A nanobody against a RelE/StbE family toxin

The target is a type II toxin-antitoxin mRNA interferase of the RelE/StbE family, from Candidatus Shapirobacteria. The site combines a helical face with neighbouring strands and loops.

Target sequence: MKVIFDTKFRKIIKKRFPKSSMVRYQFTNRLKMFIDDPKNDVLKCHKLTGKMAGLNAMSVNGDVRAIYYMKCEDVACFIDIGTHNQVYGK

Starting nanobody: QVQLQESGGGVVGPGGSLRLACAFSGRTSGIRNMAWFRQTPGEERDFVAAINLRNGATSYGDFVEGRFTITRDNAKNTVNLQMNFLKPEDTADYYCAAQVLSRDGTLTDYWGQGTQVTVSS

Modelled complex:
């Protein structure tokens, strides 16, 4: 699996999770697993519904998700990362 | 304010075991996750293990491969990292961390000072 990051994702992750935060290190670790096999059960990758149909979520930790879409069969584009309320809620 | 104190680091031969402990104190009621990270000189910290203090769920870094186990002792306000089948590449400073979730949904991290684990060949 190849991974690319949307321009807004790069801004969001820097704003929400400063350098040297637990989430930044956990995301790096989980991304390595995603590149190797996105179907790894630890990642809990799943399709989203409703207003977020066409998007997918990957678990970073118990509280944080990264949101991506499949640009093509072997390329994922990450667009958002945050706590449950930050990525899903209003 | 959360205070973290690591212990249990040391020198061990390949294939050996060590048990790290992290005592946490202060305003501990807001802690959502306790975790271990490690760092070698010139590299970024890498994720080792985490435990959710609310539901007990555990997770591990990619390199752990079943060799380490994180547990908690609620009576002592500690989390422990049992490290088995140690390899020279496990040599690092090991840091305890606490992640606190605030009322406004903001995550704040607290870090210990670290404990050295050395696996000599």
């Amino acid at each position: 699996m190849k991974v690319i990051f949307d321009t807004k994702f790069r801004k969001i992750i820097k704003k929400r999770f400063p350098k040297s935060s637990m989430v930044r290190y956990q995301f790096t670790n989980r991304l390595k697993m995603f590149i190797d096999d996105p179907k790894n059960d630890v990642l809990k990758c799943h399709k989203l519904t409703g207003k977020m149909a066409g998007l997918n979520a990957m678990s970073v930790n118990g509280d944080v998700r990264a949101i991506y879409y499949m640009k093509c069969e072997d390329v994922a584009c990450f667009i958002d990362i945050g706590t449950h309320n930050q990525v899903y809620g209003k | 304010q959360v205070q973290l104190q690591e212990s249990g680091g040391g020198v061990v031969g390949p294939g050996g075991s060590l048990r790290l402990a992290c005592a946490f104190s202060g305003r501990t009621s807001g802690i959502r996750n306790m975790a271990w990270f490690r760092q070698t000189p010139g590299e970024e910290r890498d994720f080792v293990a985490a435990i959710n203090l609310r539901n007990g769920a555990t997770s591990y870094g990619d390199f752990v491969e079943g060799r380490f186990t994180i547990t908690r002792d609620n009576a002592k306000n500690t989390v422990n990292l049992q490290m088995n089948f140690l390899k020279p590449e496990d040599t690092a400073d090991y840091y305890c961390a606490a992640q606190v979730l605030s009322r406004d949904g903001t995550l704040t991290d607290y870090w210990g000072q670290g404990t050295q684990v050395t696996v000599s060949s």

All structures and binding outcomes here are computed, not measured. Numbering runs sequentially along each chain, with no antibody scheme, and every substitution is in the binder.

At the start, the binder's framework residues Phe37, Arg45, Phe47 and Trp111 cover the target's Met22, Tyr25, Gln26 and Asn29. CDR1 meets the target's Asp63, and CDR3 gathers around its Met22. This design is the first running best.

1. Arg32 to Glu, Gln99 to Ala and Leu107 to Met make the candidate much less likely to bind, by the model. It has no dependable pose. The binder's Arg32 forms a salt bridge with the target's Asp63, so glutamate may bring repulsion, while alanine offers less to the target's Met22 than Gln99 does.

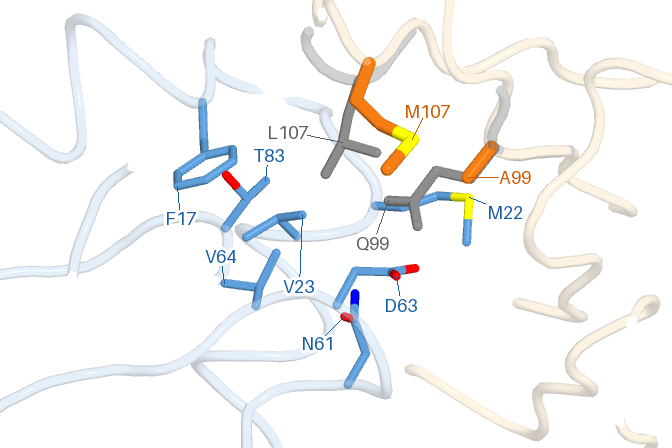
Leu107 to Met and Gln99 to Ala, laid onto the earlier pose near the target's Phe17, Met22 and Val64, with old side chains gray, new ones orange and target residues blue. Here and below, any dashes link polar atoms that lie close in one sampled model; only those that persist from model to model count as bonds in the text.

2. With Arg32 to Asn, Ala97 to Ile and Leu107 to Phe, predicted binding is less likely. No reliable placement emerges. The binder gives up its charge opposite the target's Asp63, and isoleucine may crowd the target's Met22, which the small Ala97 already touches.

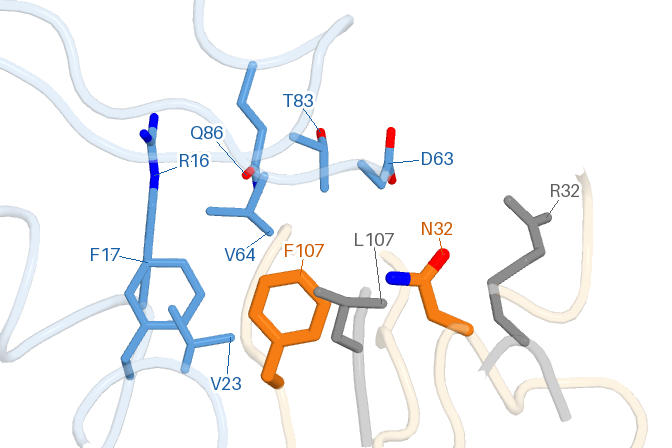
Leu107 to Phe and Arg32 to Asn, with the target's Phe17, Val23 and Asp63.

3. Arg32 to Phe, Ala98 to Arg and Leu107 to Tyr lower the modelled chance of binding. The pose is uncertain. Besides removing the salt bridge, the set enlarges two CDR3 residues that only graze the target, Ala98 at its Met22 and Leu107 around its Phe17. Light contact need not mean spare room.

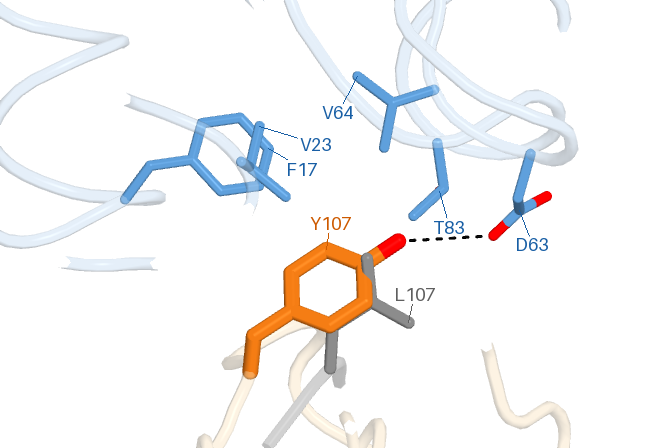
Leu107 to Tyr beside the target's Phe17, Val23 and Val64.

4. Combining Ala97 to Met, Leu107 to Tyr and Asp109 to Leu leaves binding far less likely in the model. The complex is unresolved. Leucine cannot make a side-chain hydrogen bond to the backbone of the target's Met22, which the binder's Asp109 engages, and the added bulk may also interfere.

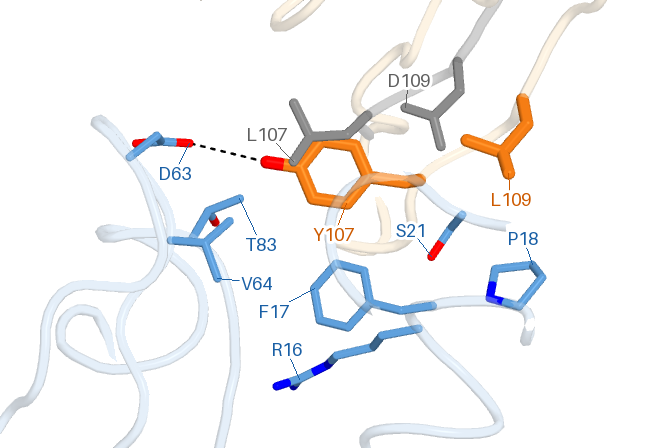
Leu107 to Tyr and Asp109 to Leu near the target's Phe17, Ser21 and Val64.

5. The candidate with Ser59 to Trp, Gln99 to Arg and Asp109 to Thr is much less likely to bind, by the model. It finds no clear position. Two binder contacts with the target's Met22 change together, and a large ring replaces a serine that brushes the target's Arg30. Their effects cannot be separated.

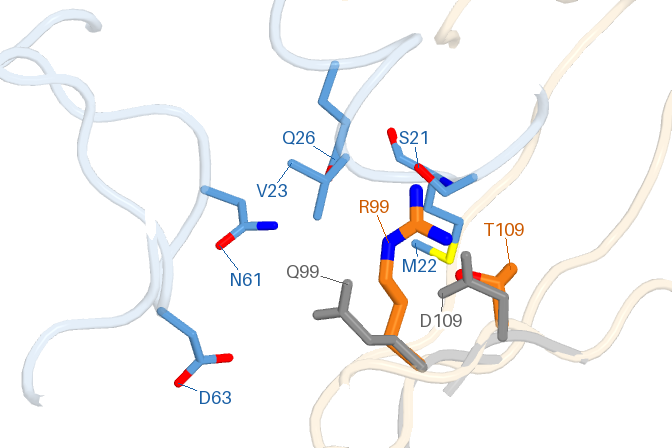
Gln99 to Arg and Asp109 to Thr, laid onto the earlier pose by the target's Ser21, Met22 and Asn61.

6. Arg32 to His, Gln99 to Tyr and Gly105 to Asn make predicted binding far less likely. These positions face the target's Asp63, Met22 and Thr83, respectively. Mostly neutral histidine is a poor stand-in for arginine's charge, but without a trustworthy pose the cause stays open.

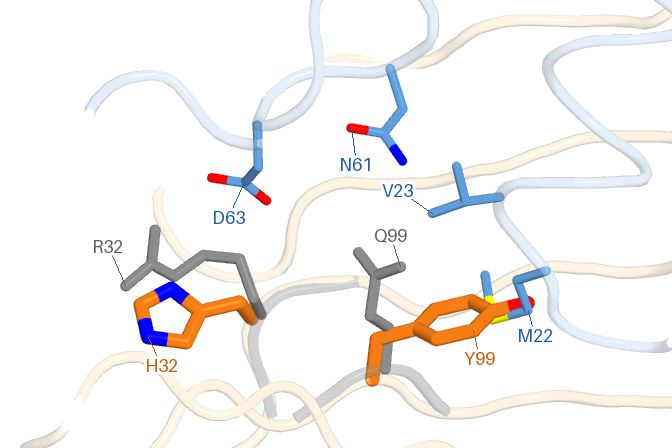
Gln99 to Tyr and Arg32 to His, laid onto the earlier pose near the target's Met22, Asn61 and Asp63.

7. Arg32 to Thr, alone, leaves the candidate about as likely to bind, by the model, and is not kept. The salt bridge to the target's Asp63 fades to a faint contact, while the binder's Ala35 and Leu107 settle against the target's Met22 and Phe17. The bridge thus seems dispensable, and its loss alone is a weak explanation for earlier setbacks.

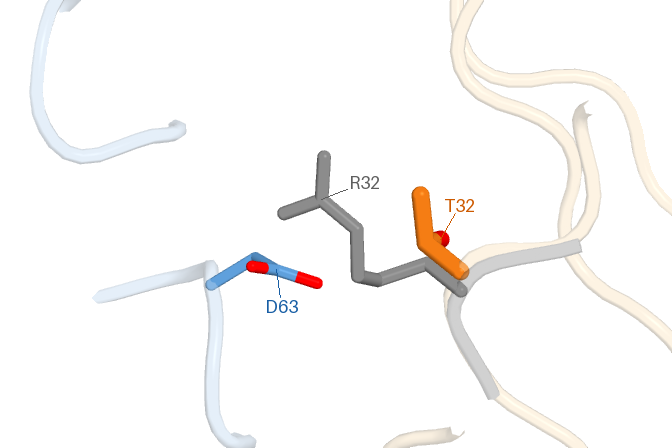
Arg32 to Thr opposite the target's Asp63.

8. After Arg32 to His, Asn33 to Arg and Gly105 to Ser, the model finds binding less likely. It cannot place the nanobody reliably. The binder's Arg32 and Asn33 both engage the target's Asp63, and moving the positive charge along by one position evidently does not preserve that arrangement in this combination.

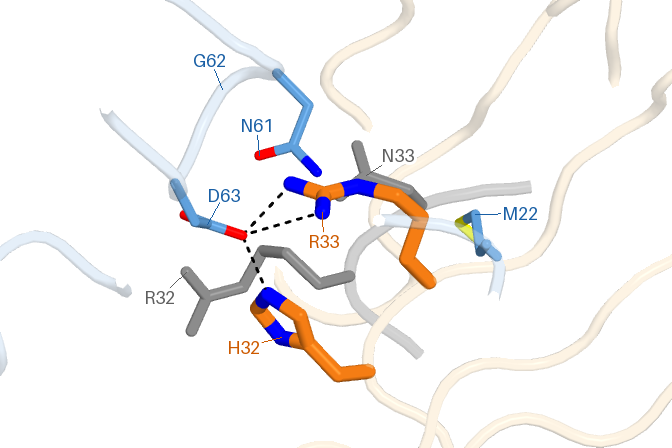
Asn33 to Arg and Arg32 to His near the target's Asn61, Gly62 and Asp63.

9. Ala97 to Phe on its own makes binding much less likely, by the model. No convincing pose remains. Alanine lies directly against the target's Met22, so the ring probably has no room. Crowding may also contribute to the isoleucine and methionine results at this position.

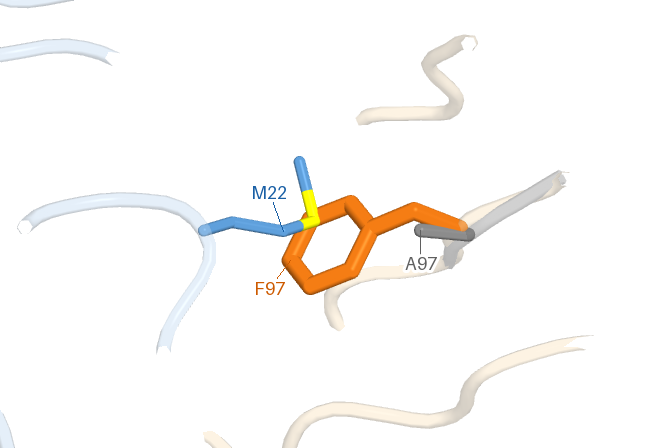
Ala97 to Phe, laid onto the earlier pose against the target's Met22.

10. Arg32 to Lys, Ser59 to Arg and Asp109 to Trp give a candidate predicted to be far less likely to bind. Its placement is doubtful. Lysine keeps the charge, but the new arginine may repel the target's Arg30, and tryptophan puts bulk where aspartate bonds to the backbone of the target's Met22.

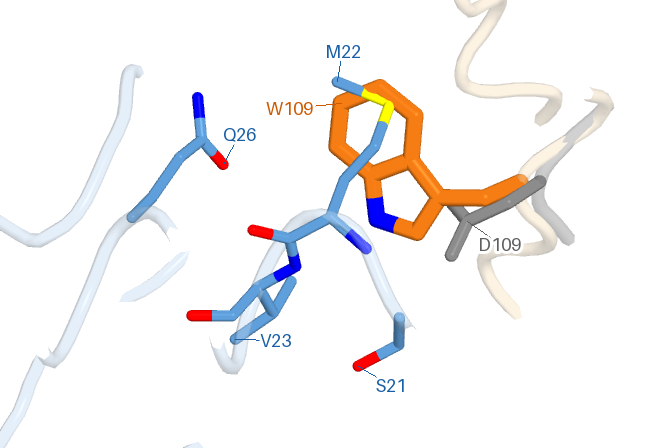
Asp109 to Trp, laid onto the earlier pose beside the target's Ser21, Met22 and Val23.

11. With Gln99 to Tyr, Leu107 to Val and Asp109 to Asn, the modelled likelihood of binding drops sharply. The pose is undetermined. Two substitutions border the target's Met22, while valine shortens the reach toward its Phe17 and Val64. The old contacts do not single out a cause.

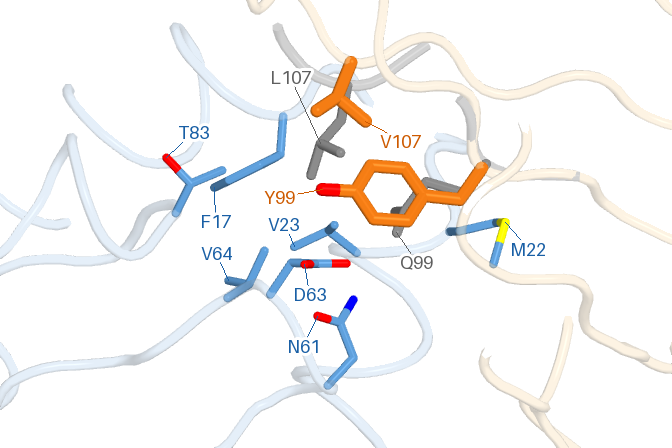
Gln99 to Tyr and Leu107 to Val, laid onto the earlier pose near the target's Met22, Asn61 and Val64.

12. Arg32 to Ile, Ser59 to Lys and Gly105 to Ser are much less likely to support binding, by the model. There is no settled pose. Lysine may be unwelcome beside the target's Arg30, and replacing glycine could restrict CDR3 near the target's Thr83.

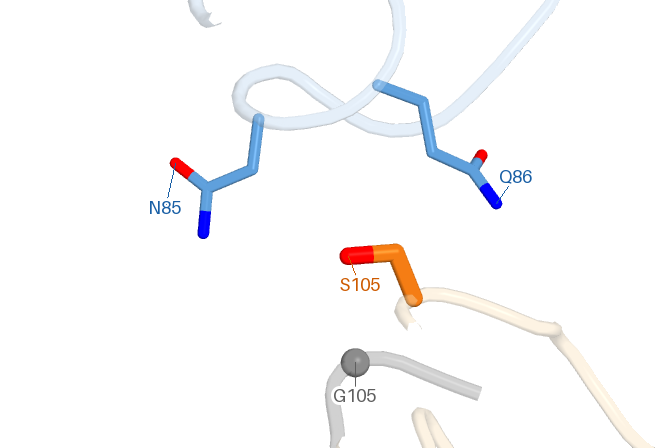
Gly105 to Ser near the target's Asn85 and Gln86.

13. Asn33 to Glu, alone, makes the candidate much more likely to bind, by the model. The position trades its hydrogen bond with the target's Asp63 for one with the target's Gln26, plausibly because the longer, acidic side chain turns away from a like charge. The binder's Gln99 gains a hydrogen bond to the target's Asn61, while its Asp46 loses a salt bridge with the target's Lys32. This becomes the running best.

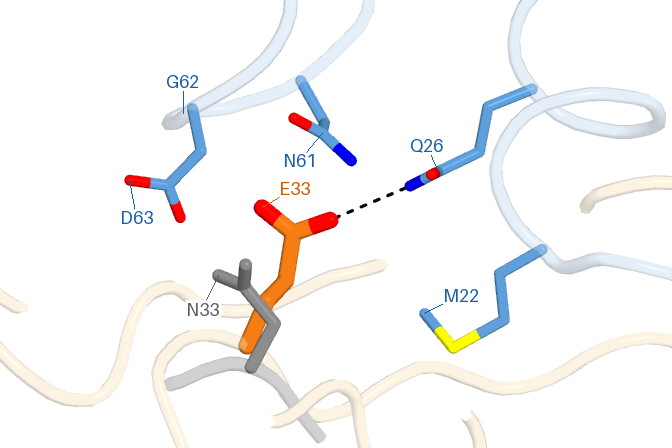
Asn33 to Glu among the target's Gln26, Asn61, Gly62 and Asp63.

14. Adding Ala97 to Val, Ala98 to Met and Leu107 to Asn makes predicted binding far less likely. The pose becomes unreliable. Both alanines grow beside the target's Met22, consistent with crowding, and a polar side chain replaces the leucine now resting on the target's Thr83.

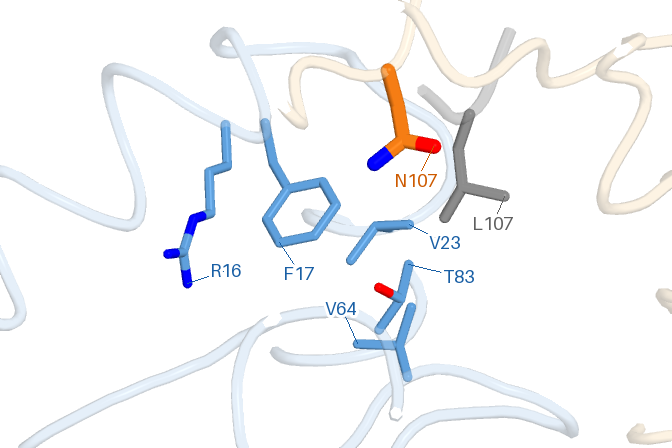
Leu107 to Asn near the target's Phe17, Val64 and Thr83.

15. With Asn52 to Ala, Gln99 to Tyr and Gly105 to His, binding is more likely, by the model. Tyr99 keeps the packing on the target's Met22, and its ring and hydroxyl allow both packing and hydrogen bonding with the target's Asn61 and Asp63. His105 engages the target's Asn85 and makes a backbone hydrogen bond with its Gln86. Ala52 has no stable contact, and the binder's Glu33 loses its bond to the target's Gln26. Tyr99 also appears in candidates 6 and 11, so context seems to matter. All three substitutions enter the running best.

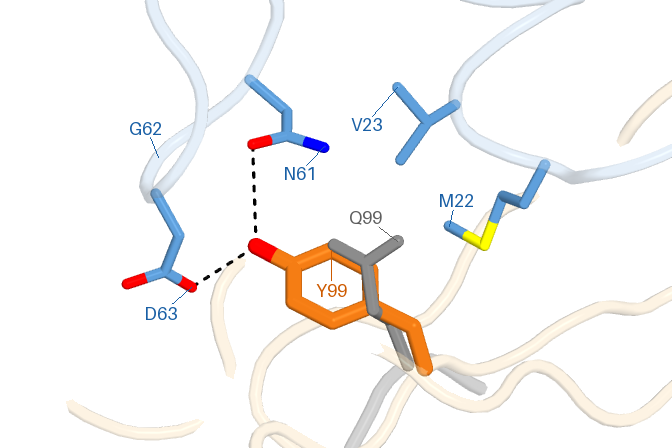
Gln99 to Tyr with the target's Met22, Asn61 and Asp63.

16. Glu33 to Asn, Met34 to Phe and Ala98 to Glu leave the candidate much less likely to bind in the model. No firm pose is found. The set removes the useful glutamate, now bonded to the backbone of the target's Gly62. It also puts a charge near the target's Met22 and a ring at a binder position that may support CDR1.

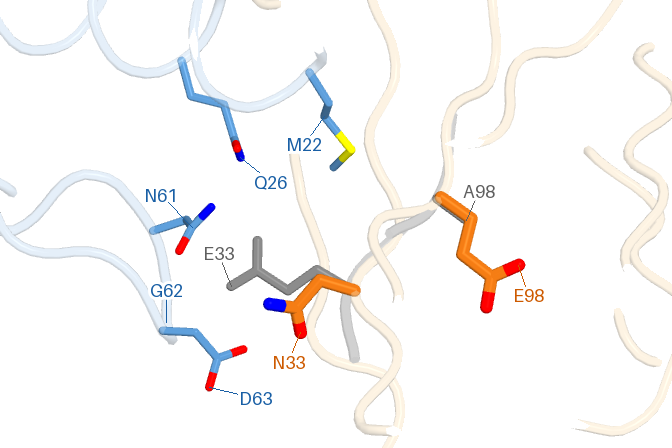
Glu33 to Asn and Ala98 to Glu, laid onto the earlier pose near the target's Met22, Gln26 and Gly62.

17. Met34 to Val, Ala50 to Asp and Ala52 to Asn raise the predicted likelihood of binding. Where alanine only skims the target's Gln26, Asp50 hydrogen-bonds to it and forms a salt bridge with the target's Arg30. Val34 and the restored Asn52 make only light contact, and the binder's Glu33 regains its bond to the target's Gln26. The charge pairing is the likeliest explanation, though it is not isolated. This candidate is the new running best.

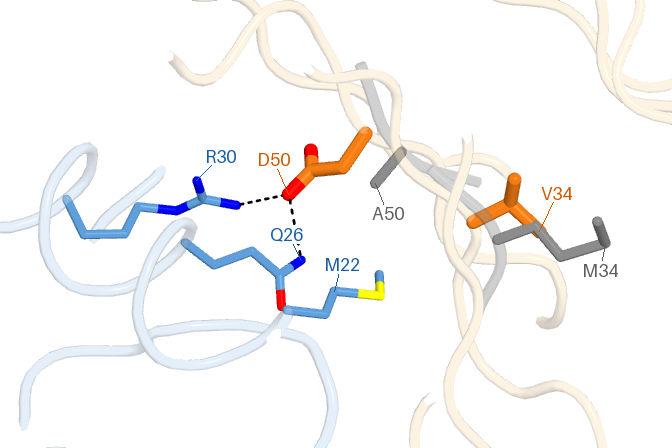
Ala50 to Asp and Met34 to Val with the target's Met22, Gln26 and Arg30.

18. Tyr99 to Gln, His105 to Gly and Thr106 to Arg leave binding about equally likely, by the model, so the running best stands. Gln99 still reaches the target's Met22 and Asn61 but not its Asp63. Gly105 gives up the bonds to the target's Thr83, Asn85 and Gln86, and Arg106 finds no lasting partner. The contacts do not explain the tie, but Tyr99 and His105 appear inessential here.

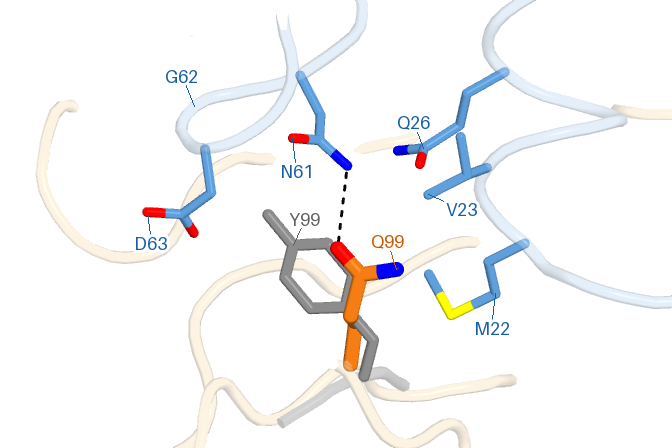
Tyr99 to Gln near the target's Met22, Asn61 and Asp63.

19. With Ser59 to Tyr, Tyr99 to Thr and Asp109 to Ser, the candidate is far less likely to bind, by the model, and is set aside. Tyr59 packs against the target's Arg30 and Val42 but lacks serine's hydrogen bond to that arginine. Thr99 touches the target's Met22 without reaching its Asn61 or Asp63. Ser109 keeps aspartate's contacts and adds a bond to the target's Ser21, so the lost polar contacts at binder positions 59 and 99 are the stronger suspects.

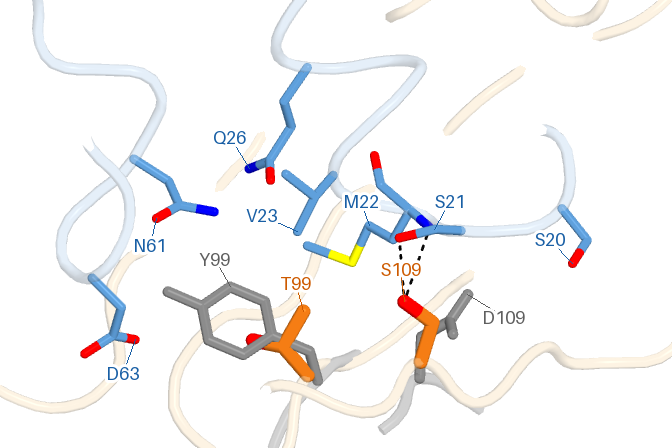
Tyr99 to Thr and Asp109 to Ser near the target's Ser21, Met22, Asn61 and Asp63.

The overall best is candidate 17, which carries Asn33 to Glu, Met34 to Val, Ala50 to Asp, Gln99 to Tyr and Gly105 to His. Its interface is confidently predicted, and by the model it is much more likely to bind than the start.

Final nanobody: QVQLQESGGGVVGPGGSLRLACAFSGRTSGIREVAWFRQTPGEERDFVADINLRNGATSYGDFVEGRFTITRDNAKNTVNLQMNFLKPEDTADYYCAAYVLSRDHTLTDYWGQGTQVTVSS

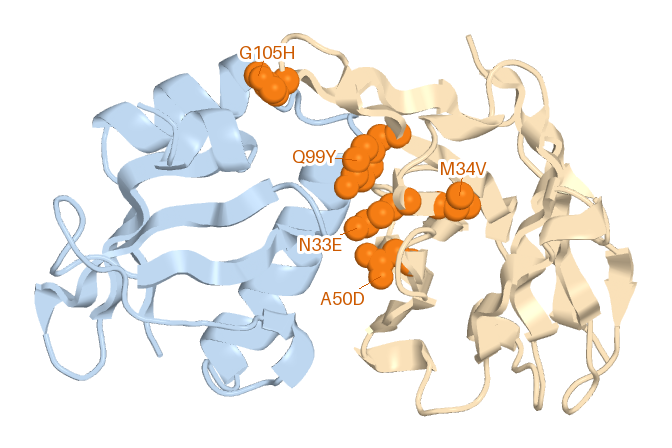
The final complex, with the target pale blue, the binder pale orange and side chains that differ from the start as orange spheres.

The predictions favor a close, largely nonpolar fit around the target's Met22 and Tyr25, supplied by the binder's Phe37, Arg45, Ala97 and Trp111. Binder position 97 is best left small, since every enlargement accompanies a lost pose, though only phenylalanine is tested alone. Asp109 at the backbone of the target's Met22 and Leu107 at its Val64 are also worth keeping, on evidence from combined substitutions.

Beside that patch, the predictions favor acidic and hydrogen-bonding side chains. The binder's Glu33, reaching the target's Gln26, Asn61 and Gly62, is the clearest gain. Asp50 and a small Ser59 suit the target's Arg30, whereas bulky or positive residues at binder position 59 appear only in poorer candidates. Binder position 99 seems to need a long polar side chain, tyrosine or glutamine, spanning the target's Met22 and Asn61. The binder's Arg32 and His105 add contacts but look replaceable. The main things to avoid are crowding the target's Met22 and giving up the polar links to its Gln26, Arg30 and Asn61.